# A nanobody on the strand and helix of a plant SUMO

The surface this binder covers is an exposed β-strand and the helix beside it, where aromatic and aliphatic side chains lie among positively charged ones. It belongs to a small ubiquitin-related modifier (SUMO) from asterids, and the binder is a nanobody of 122 residues. All structures here are computed, and every verdict on binding comes from a prediction, with nothing measured.

Target sequence: MDVCCLQDGNELFFRIRRSTQLKKLMGAYCDRQSMELNSVAFLFDGRRLRAEQTPHELEMEDGDEIDAMLHQTGGASA

Starting nanobody: QVQLQESGGGLVQAGGSLRLSCAASGNIDSINYMGWYRQAPGKERELVAGIDRGGNTEYADSVKGRFTISRDNAKNTVYLQMNSLKPEDTAVYYCAVGESVPGSSDVWEFYWGQGTQVTVSS

A model of the two together, with the target as the first chain:
């Protein structure tokens, strides 16, 4: 099933099986965006996802979207 | 990382033929899948045809028997031969390449070209 993972202006598209844990998709998104997994909240249908969940457990359908939100504050790391 | 260049689109009369090309460059050794999707205005992007590294092909039911996908490994280029074109084939056609997410065969990330317009007039 195709899943679109979105952050404002940064869209990534994945294909994933319904029984596969979202962990690898979330990791790939973060690696691509040069972010730490712990710094990003992933949301589906307004609810926060956990890495061990699967599209099947969430009742996701083909073409559904996952929102990726950076939840750390403070832009400068100095 | 991977850059895609589509070509071969244009205007054609119904019943005609077009051949689309997409050349991949950059980190091409990671590409496991090449294909074509299309999107008409106001509609969702849909699969047209795809081909994997092993040569296995897939087609949307609406194009089976009319479209043929092929791959030139020496040029890292995928082609879509479109025959017996119909007005409903009018869309922007996007080249797509997919690479497996490390450590998984069940998760693929897709990259997209800028798209090429195909217009089929009656």

Numbering runs sequentially along each chain, without an antibody numbering scheme. The target's strand includes F13, F14, R15 and I16, and its helix carries K24, L25, A28 and R32. Every substitution is made in the nanobody and judged against the working design, meaning the best sequence so far.

## CDR3 along the target's strand

Q: Trial 1 makes the substitution F110L in CDR3. How does leucine compare with phenylalanine?

A: The calculation favors it, and L110 enters the working design. The old ring packs on the target's F13 and R15. Leucine gives up R15 but keeps both the packing on F13 and the backbone hydrogen bond to it. Elsewhere, the target's K24 gains a salt bridge with binder D106 and packing from V107, while S104 loosens its contact. A smaller hydrophobic side chain may let the loop settle better against the helix.

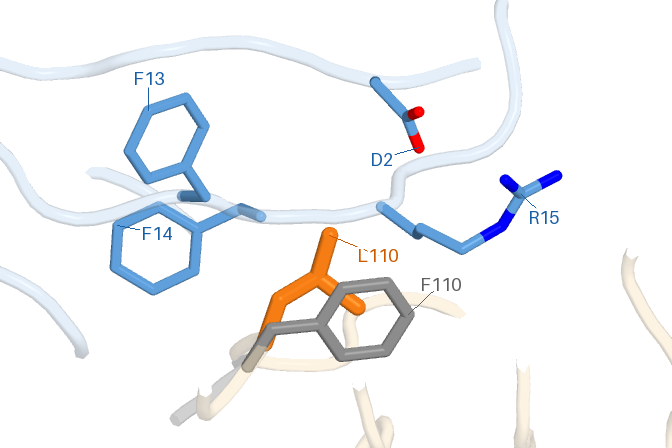
F110L is shown near target F13, F14 and R15, with the old side chain gray, the new one orange and target residues blue. Each close-up shows one of several predicted models, with close polar atoms joined by dashes; the text counts only contacts that most of the models share.

Q: Trial 2 combines V107Q and W108D in CDR3. What follows?

A: The pair is strongly disfavored by the calculation and is dropped. Binder V107 packs among the target's I16, K24 and L25, while W108 lies against R15 and pairs with its backbone. The variant has no reliable bound arrangement. Making both side chains polar probably sacrifices hydrophobic burial, although their separate effects cannot be read here.

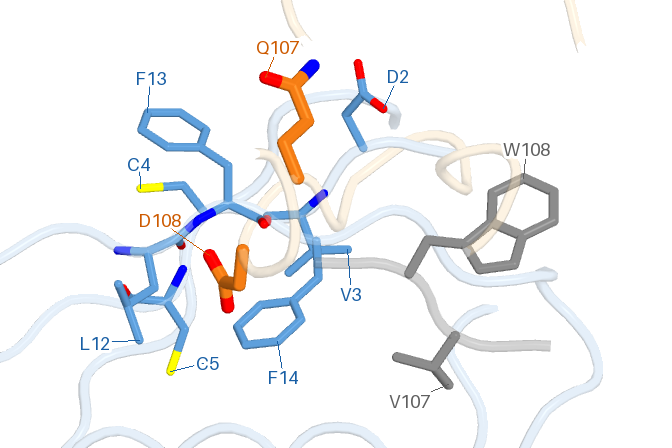
V107Q and W108D are laid onto the earlier design's pose, with target L12, F13 and F14 among the residues drawn.

Q: What does trial 3, with W108Y and L110D in CDR3, do to predicted binding?

A: Together they are predicted to be very harmful, so neither is kept. The original residues form backbone hydrogen bonds with the target's R15 and F13 and pack on those same residues. Afterwards, the model cannot place the binder with confidence. Aspartate is a poor chemical partner for the F13 ring, but tyrosine may share the blame.

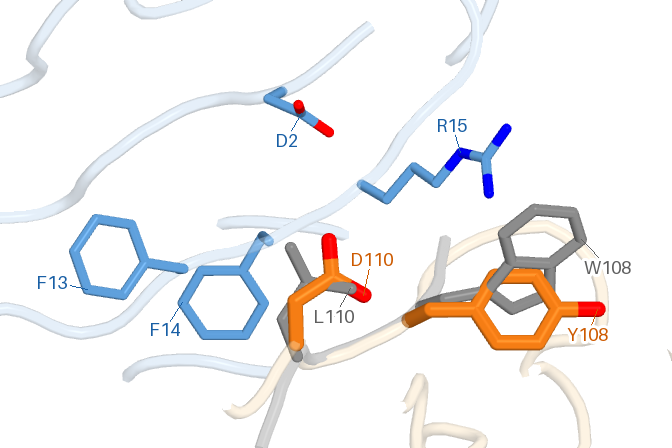
W108Y and L110D appear with target D2, F13, F14 and R15.

Q: Trial 4 introduces E109W in CDR3. How does an aromatic residue fare here?

A: The calculation disfavors it by a wide margin, and E109 stays. This glutamate packs on the target's F14 and R32 and forms a salt bridge with R32. Tryptophan cannot supply that charge and needs much more room. Either could explain why no dependable pose emerges.

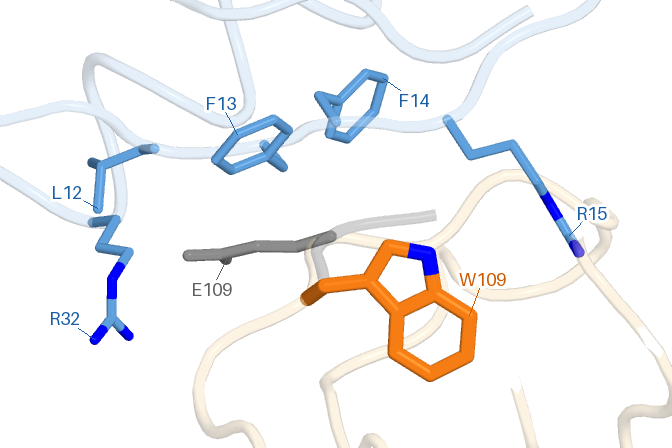
E109W is shown beside target F14, R32 and neighboring strand residues.

## CDR1 and CDR3 around the target's R15

Q: In trial 5, the substitution is Y33D in CDR1. What is the result?

A: It is predicted to be very harmful and is set aside. Binder Y33 packs on the target's R15, and aspartate replaces that packing with a salt bridge. The framework residue Y37 also loses its packing on target D2. The new charge pair apparently fails to repay the loss of the ring, perhaps because an exposed salt bridge competes with water.

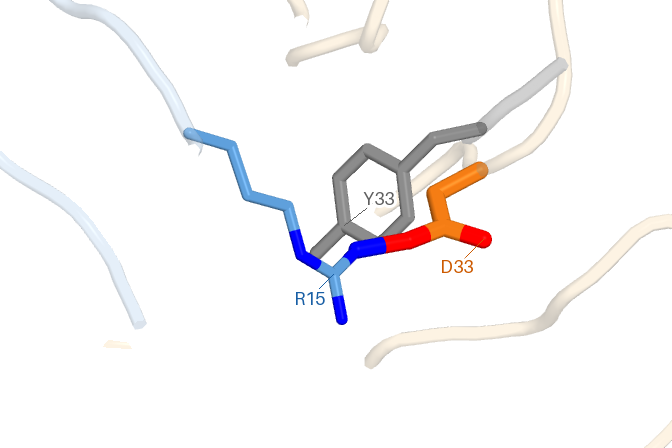
Y33D is shown next to target R15.

Q: Trial 6 tries L110W in CDR3. How does the larger side chain compare?

A: Tryptophan is heavily disfavored by the calculation, leaving L110 in place. Leucine packs on the target's F13 and pairs with its backbone, whereas the variant has no trustworthy pose. With leucine ahead of phenylalanine and far ahead of tryptophan, limited space is a reasonable inference.

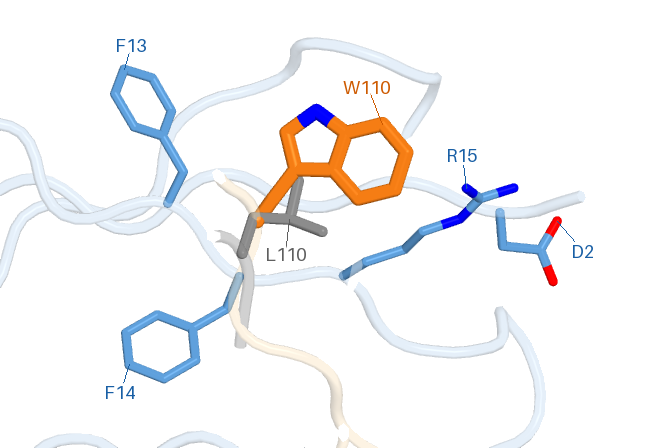
L110W appears with target D2, F13, F14 and R15.

Q: What happens with Y33P, the CDR1 substitution of trial 7?

A: Proline is predicted to be harmful, and Y33 is retained. Both residues pack on the target's R15, so the contacts alone do not explain the decline. Proline lacks a broad aromatic face for arginine to lie against, and it may also constrain CDR1 awkwardly.

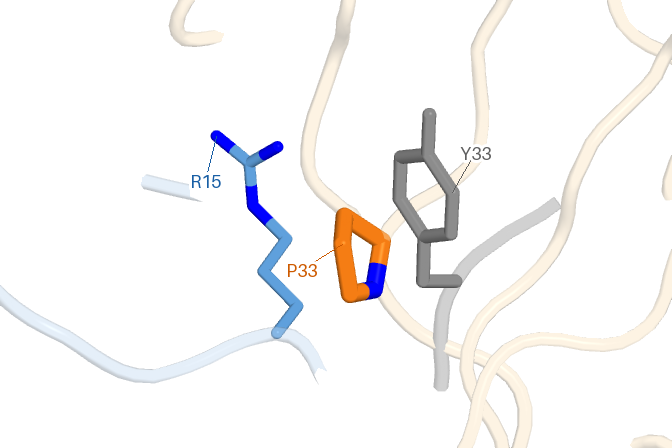
Y33P is drawn with target R15.

Q: Trial 8 pairs Y33F in CDR1 with S104E in CDR3. Where does that leave the design?

A: The pair is predicted to be harmless but brings no clear gain, so the working design stands. Phenylalanine packs on the target's R15 as tyrosine does. Glutamate packs on target K24, which serine only grazes. An aromatic ring may suffice at position 33 in this setting, though opposing effects of the two substitutions could be canceling.

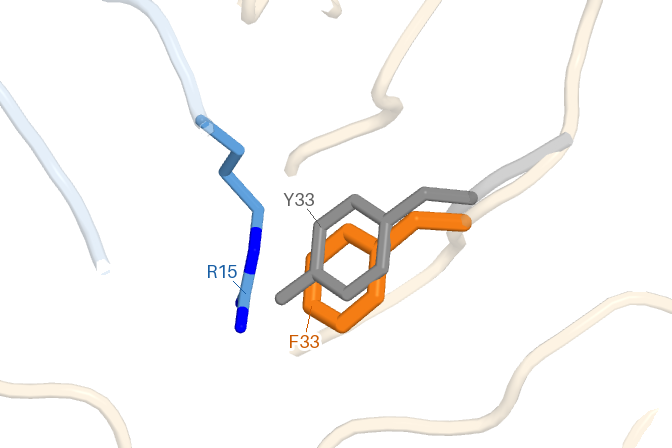
Y33F is shown against target R15.

## CDR3 beside the target's helix

Q: Trial 9 makes D106V in CDR3. How does valine do in place of aspartate?

A: The calculation strongly disfavors the exchange, and D106 remains. This aspartate packs on the target's T20, hydrogen-bonds to it and forms a salt bridge with K24. Valine's side chain can make neither polar interaction, and the binder's placement becomes uncertain. The site seems to need a polar, probably acidic, partner.

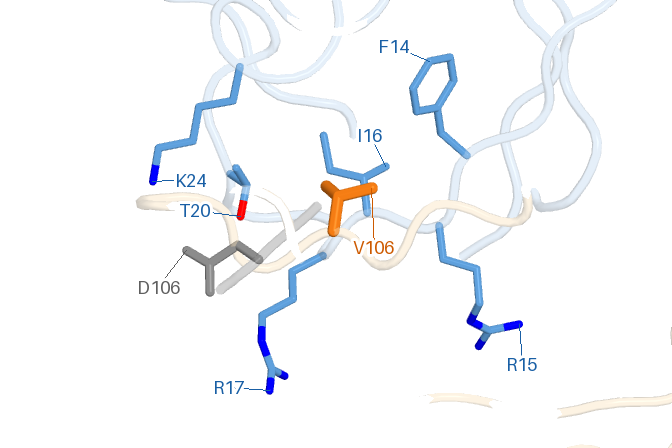
D106V is laid onto the earlier design's pose near target R17, T20 and K24.

Q: Trial 10 removes a CDR3 side chain through S104G. What is the effect?

A: The calculation is essentially indifferent, and glycine is not adopted. Serine only brushes the target's K24, and glycine makes no lasting contact with the target. Binder Y111 gains a hydrogen bond to target R32 without changing the verdict. The serine side chain appears to contribute little.

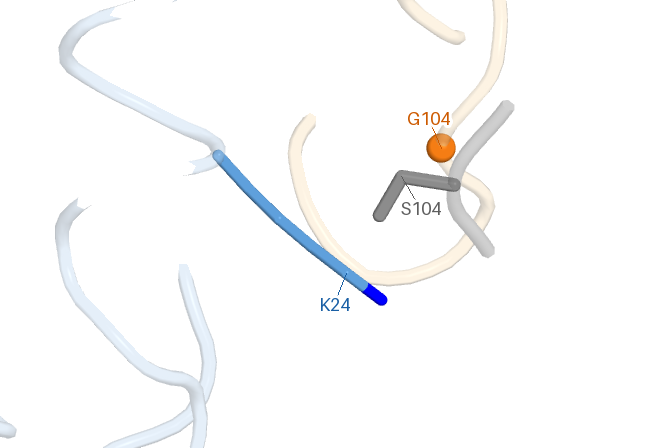
S104G is shown near target K24.

Q: How does V101T, in CDR3, fare in trial 11?

A: Threonine is predicted to be helpful and joins L110 in the working design. At this stage valine packs on the target's A28, while threonine reaches both A28 and F14. Binder V107 also gains packing on A28, although D106 loses its packing on target T20. Threonine keeps valine's branched shape, and its hydroxyl may suit a partly exposed position, letting the loop sit more snugly between strand and helix.

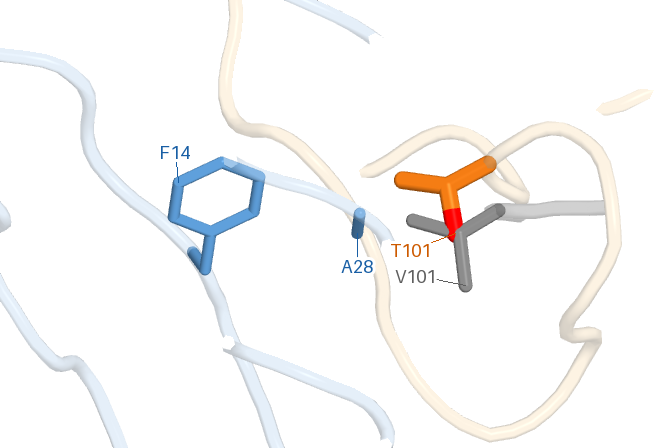
V101T appears with target F14 and A28.

## CDR2 and CDR3 across the strand and helix

Q: Trial 12 combines E58A in CDR2 with L110G in CDR3. What comes of shortening both?

A: The combination is predicted to be very harmful and is discarded. Binder E58 forms a salt bridge with the target's R15, though it also lies near the like-charged D62. L110 packs on target F13 and pairs with its backbone. The variant yields no convincing pose. Any relief of repulsion seems outweighed by lost side-chain contacts or added flexibility, but neither substitution can be singled out.

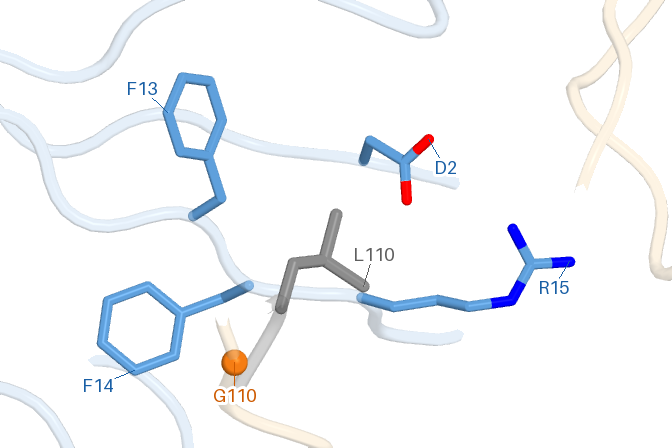
L110G is shown with target D2, F13, F14 and R15.

Q: In trial 13, S104E and S105P alter adjacent CDR3 residues. How do they fare?

A: The calculation favors the pair, and both are carried forward with T101 and L110. Glutamate packs on the target's K24 and A28, where serine only skims K24. Its charge complements the lysine, although the modelled contact is packing. Position 105 makes no persistent target contact before or after, so proline may act by stiffening the loop. Trial 8 also includes S104E, with a different partner and background, so the credit here stays with the pair.

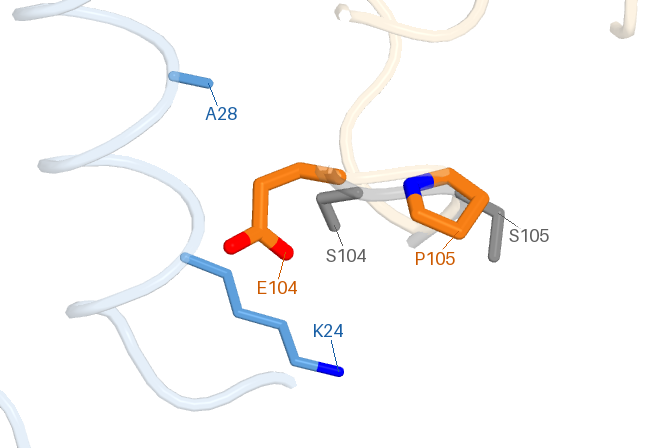
S104E and S105P are drawn near target K24 and A28.

## CDR1 and CDR3 at the strand and its margins

Q: Trial 14 places M34R in CDR1. What does the added charge do?

A: It is predicted to be harmless, with no real advantage, and M34 is kept. Neither methionine nor arginine holds a contact with the target, which probably explains the unchanged result. This says little about whether the nanobody would fold equally well.

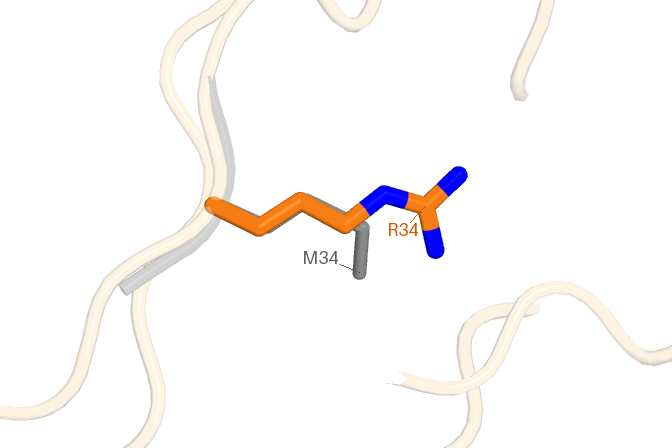
M34R is shown with no target residue close enough to draw.

Q: Trial 15 puts arginine into CDR1 through Y33R. What is the outcome?

A: This substitution is sharply disfavored by the calculation and is left behind. In the working design, Y33 both packs on the target's R15 and hydrogen-bonds to it. With arginine, no credible pose is found. Removing the ring and bringing positive charges together are plausible causes.

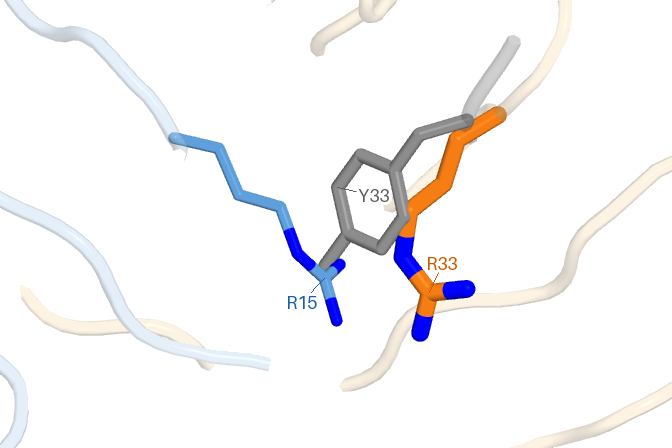
Y33R is shown alongside target R15.

Q: Trial 16 tests W108D alone in CDR3. How does it compare with the working design?

A: Aspartate is predicted to be very harmful, so W108 stays. Tryptophan packs on the target's R15 and pairs with its backbone, and without it the model finds no secure placement. As at position 33, an opposite charge seems unable to replace an aromatic face beside R15. W108D might therefore account for trial 2, leaving the effect of V107Q unknown.

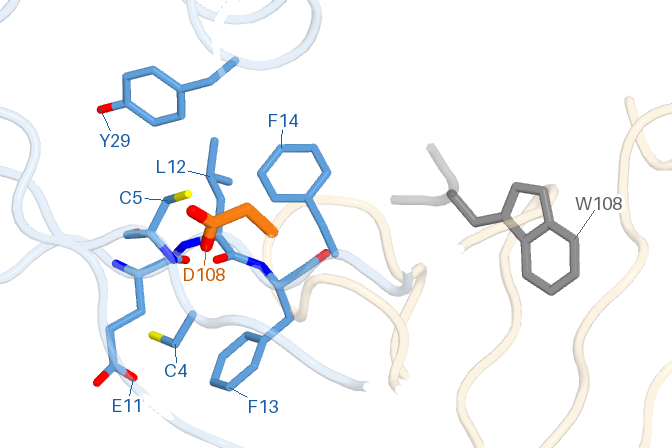
W108D is laid onto the earlier design's pose, with target L12, F13, F14 and Y29 among the residues drawn.

Q: What does trial 17 show for E104P in CDR3?

A: The calculation strongly disfavors proline here, and E104 is retained. Glutamate's packing on the target's K24 and A28 disappears. Binder T101 also loses target F14 and A28, and Y33 loses its hydrogen bond to R15, while D106 gains packing on K24. Since glycine is tolerated here in an earlier design, the likelier problem is backbone shape: a proline directly before P105 may distort the loop.

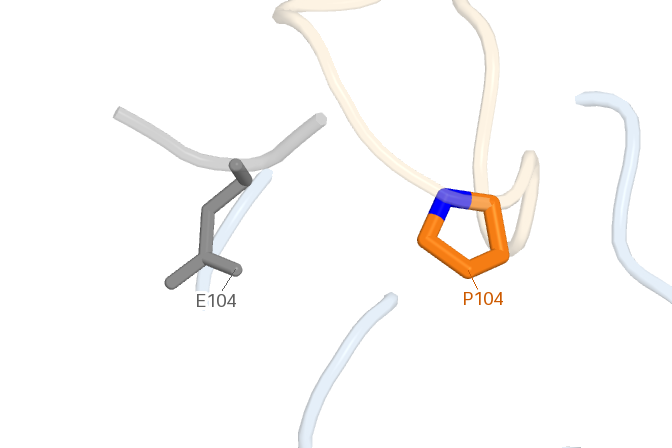
E104P is shown with the old binder laid onto the new pose and no target residue near enough to draw.

Q: Trial 18 combines Y33F in CDR1 with L110F in CDR3. How do the phenylalanines fare?

A: They are jointly predicted to be very harmful, and neither is adopted. F33 lacks tyrosine's hydrogen bond to the target's R15 and makes only glancing contact with it. F110 keeps the interactions with target F13 and adds packing on R15. Meanwhile, binder Y37 loses packing on target D2, and T101 loses F14. The bulk at 110 may shift the fit, consistent with trial 1, but the missing hydroxyl could matter too.

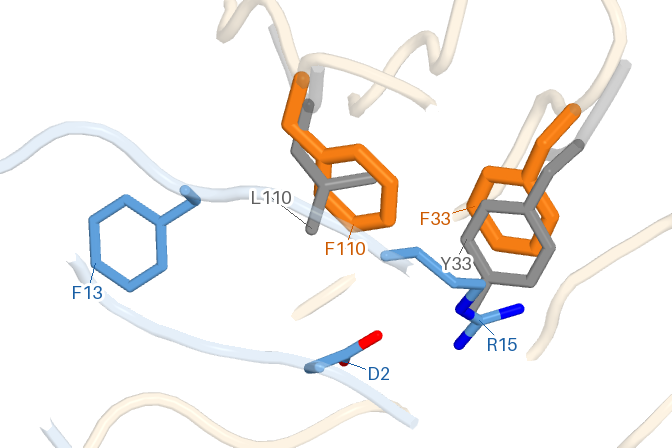
Y33F and L110F appear with target D2, F13 and R15.

## The whole interface

The best design is the one from trial 13, carrying V101T, S104E, S105P and F110L. The calculation favors it strongly over the starting nanobody and models its interface with confidence.

Final nanobody: QVQLQESGGGLVQAGGSLRLSCAASGNIDSINYMGWYRQAPGKERELVAGIDRGGNTEYADSVKGRFTISRDNAKNTVYLQMNSLKPEDTAVYYCAVGESTPGEPDVWELYWGQGTQVTVSS

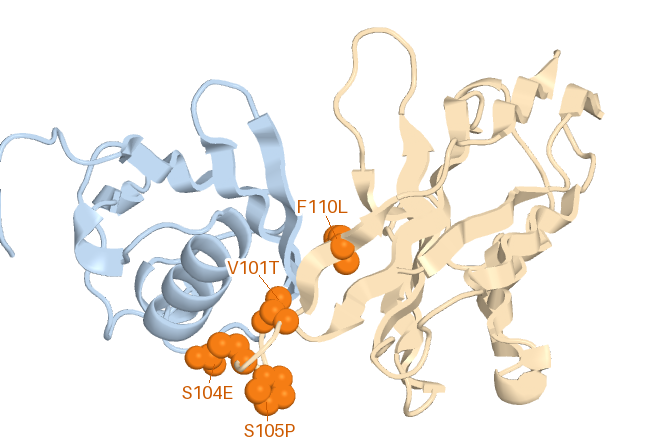
The final complex shows the target in pale blue, the binder in pale orange and the side chains that differ from the start as orange spheres.

Along the target's strand, the predictions favor backbone pairing from binder positions 108 and 110, with tryptophan at 108 against R15 and a medium-sized hydrophobic residue, leucine, at 110 against F13. Target R15 is also met by the binder's aromatic Y33, a hydrogen bond from Y37 and a salt bridge from E58. Binder V107 fills the hydrophobic space between strand and helix. The individual importance of Y37, E58 and V107 remains untested.

Toward the helix, the predictions favor acidic residues at 106 and 109, paired with the target's K24 and R32. They also favor a small branched threonine at 101 against target F14 and A28, and E104 together with P105.

The changes to avoid, according to these predictions, are extra bulk at 110, proline at 33 or at 104 beside P105, and hydrophobic replacements for the acids at 106 and 109. Around the target's R15, they favor keeping the aromatic rings at 33 and 108 over trading them for charged side chains, even negative ones.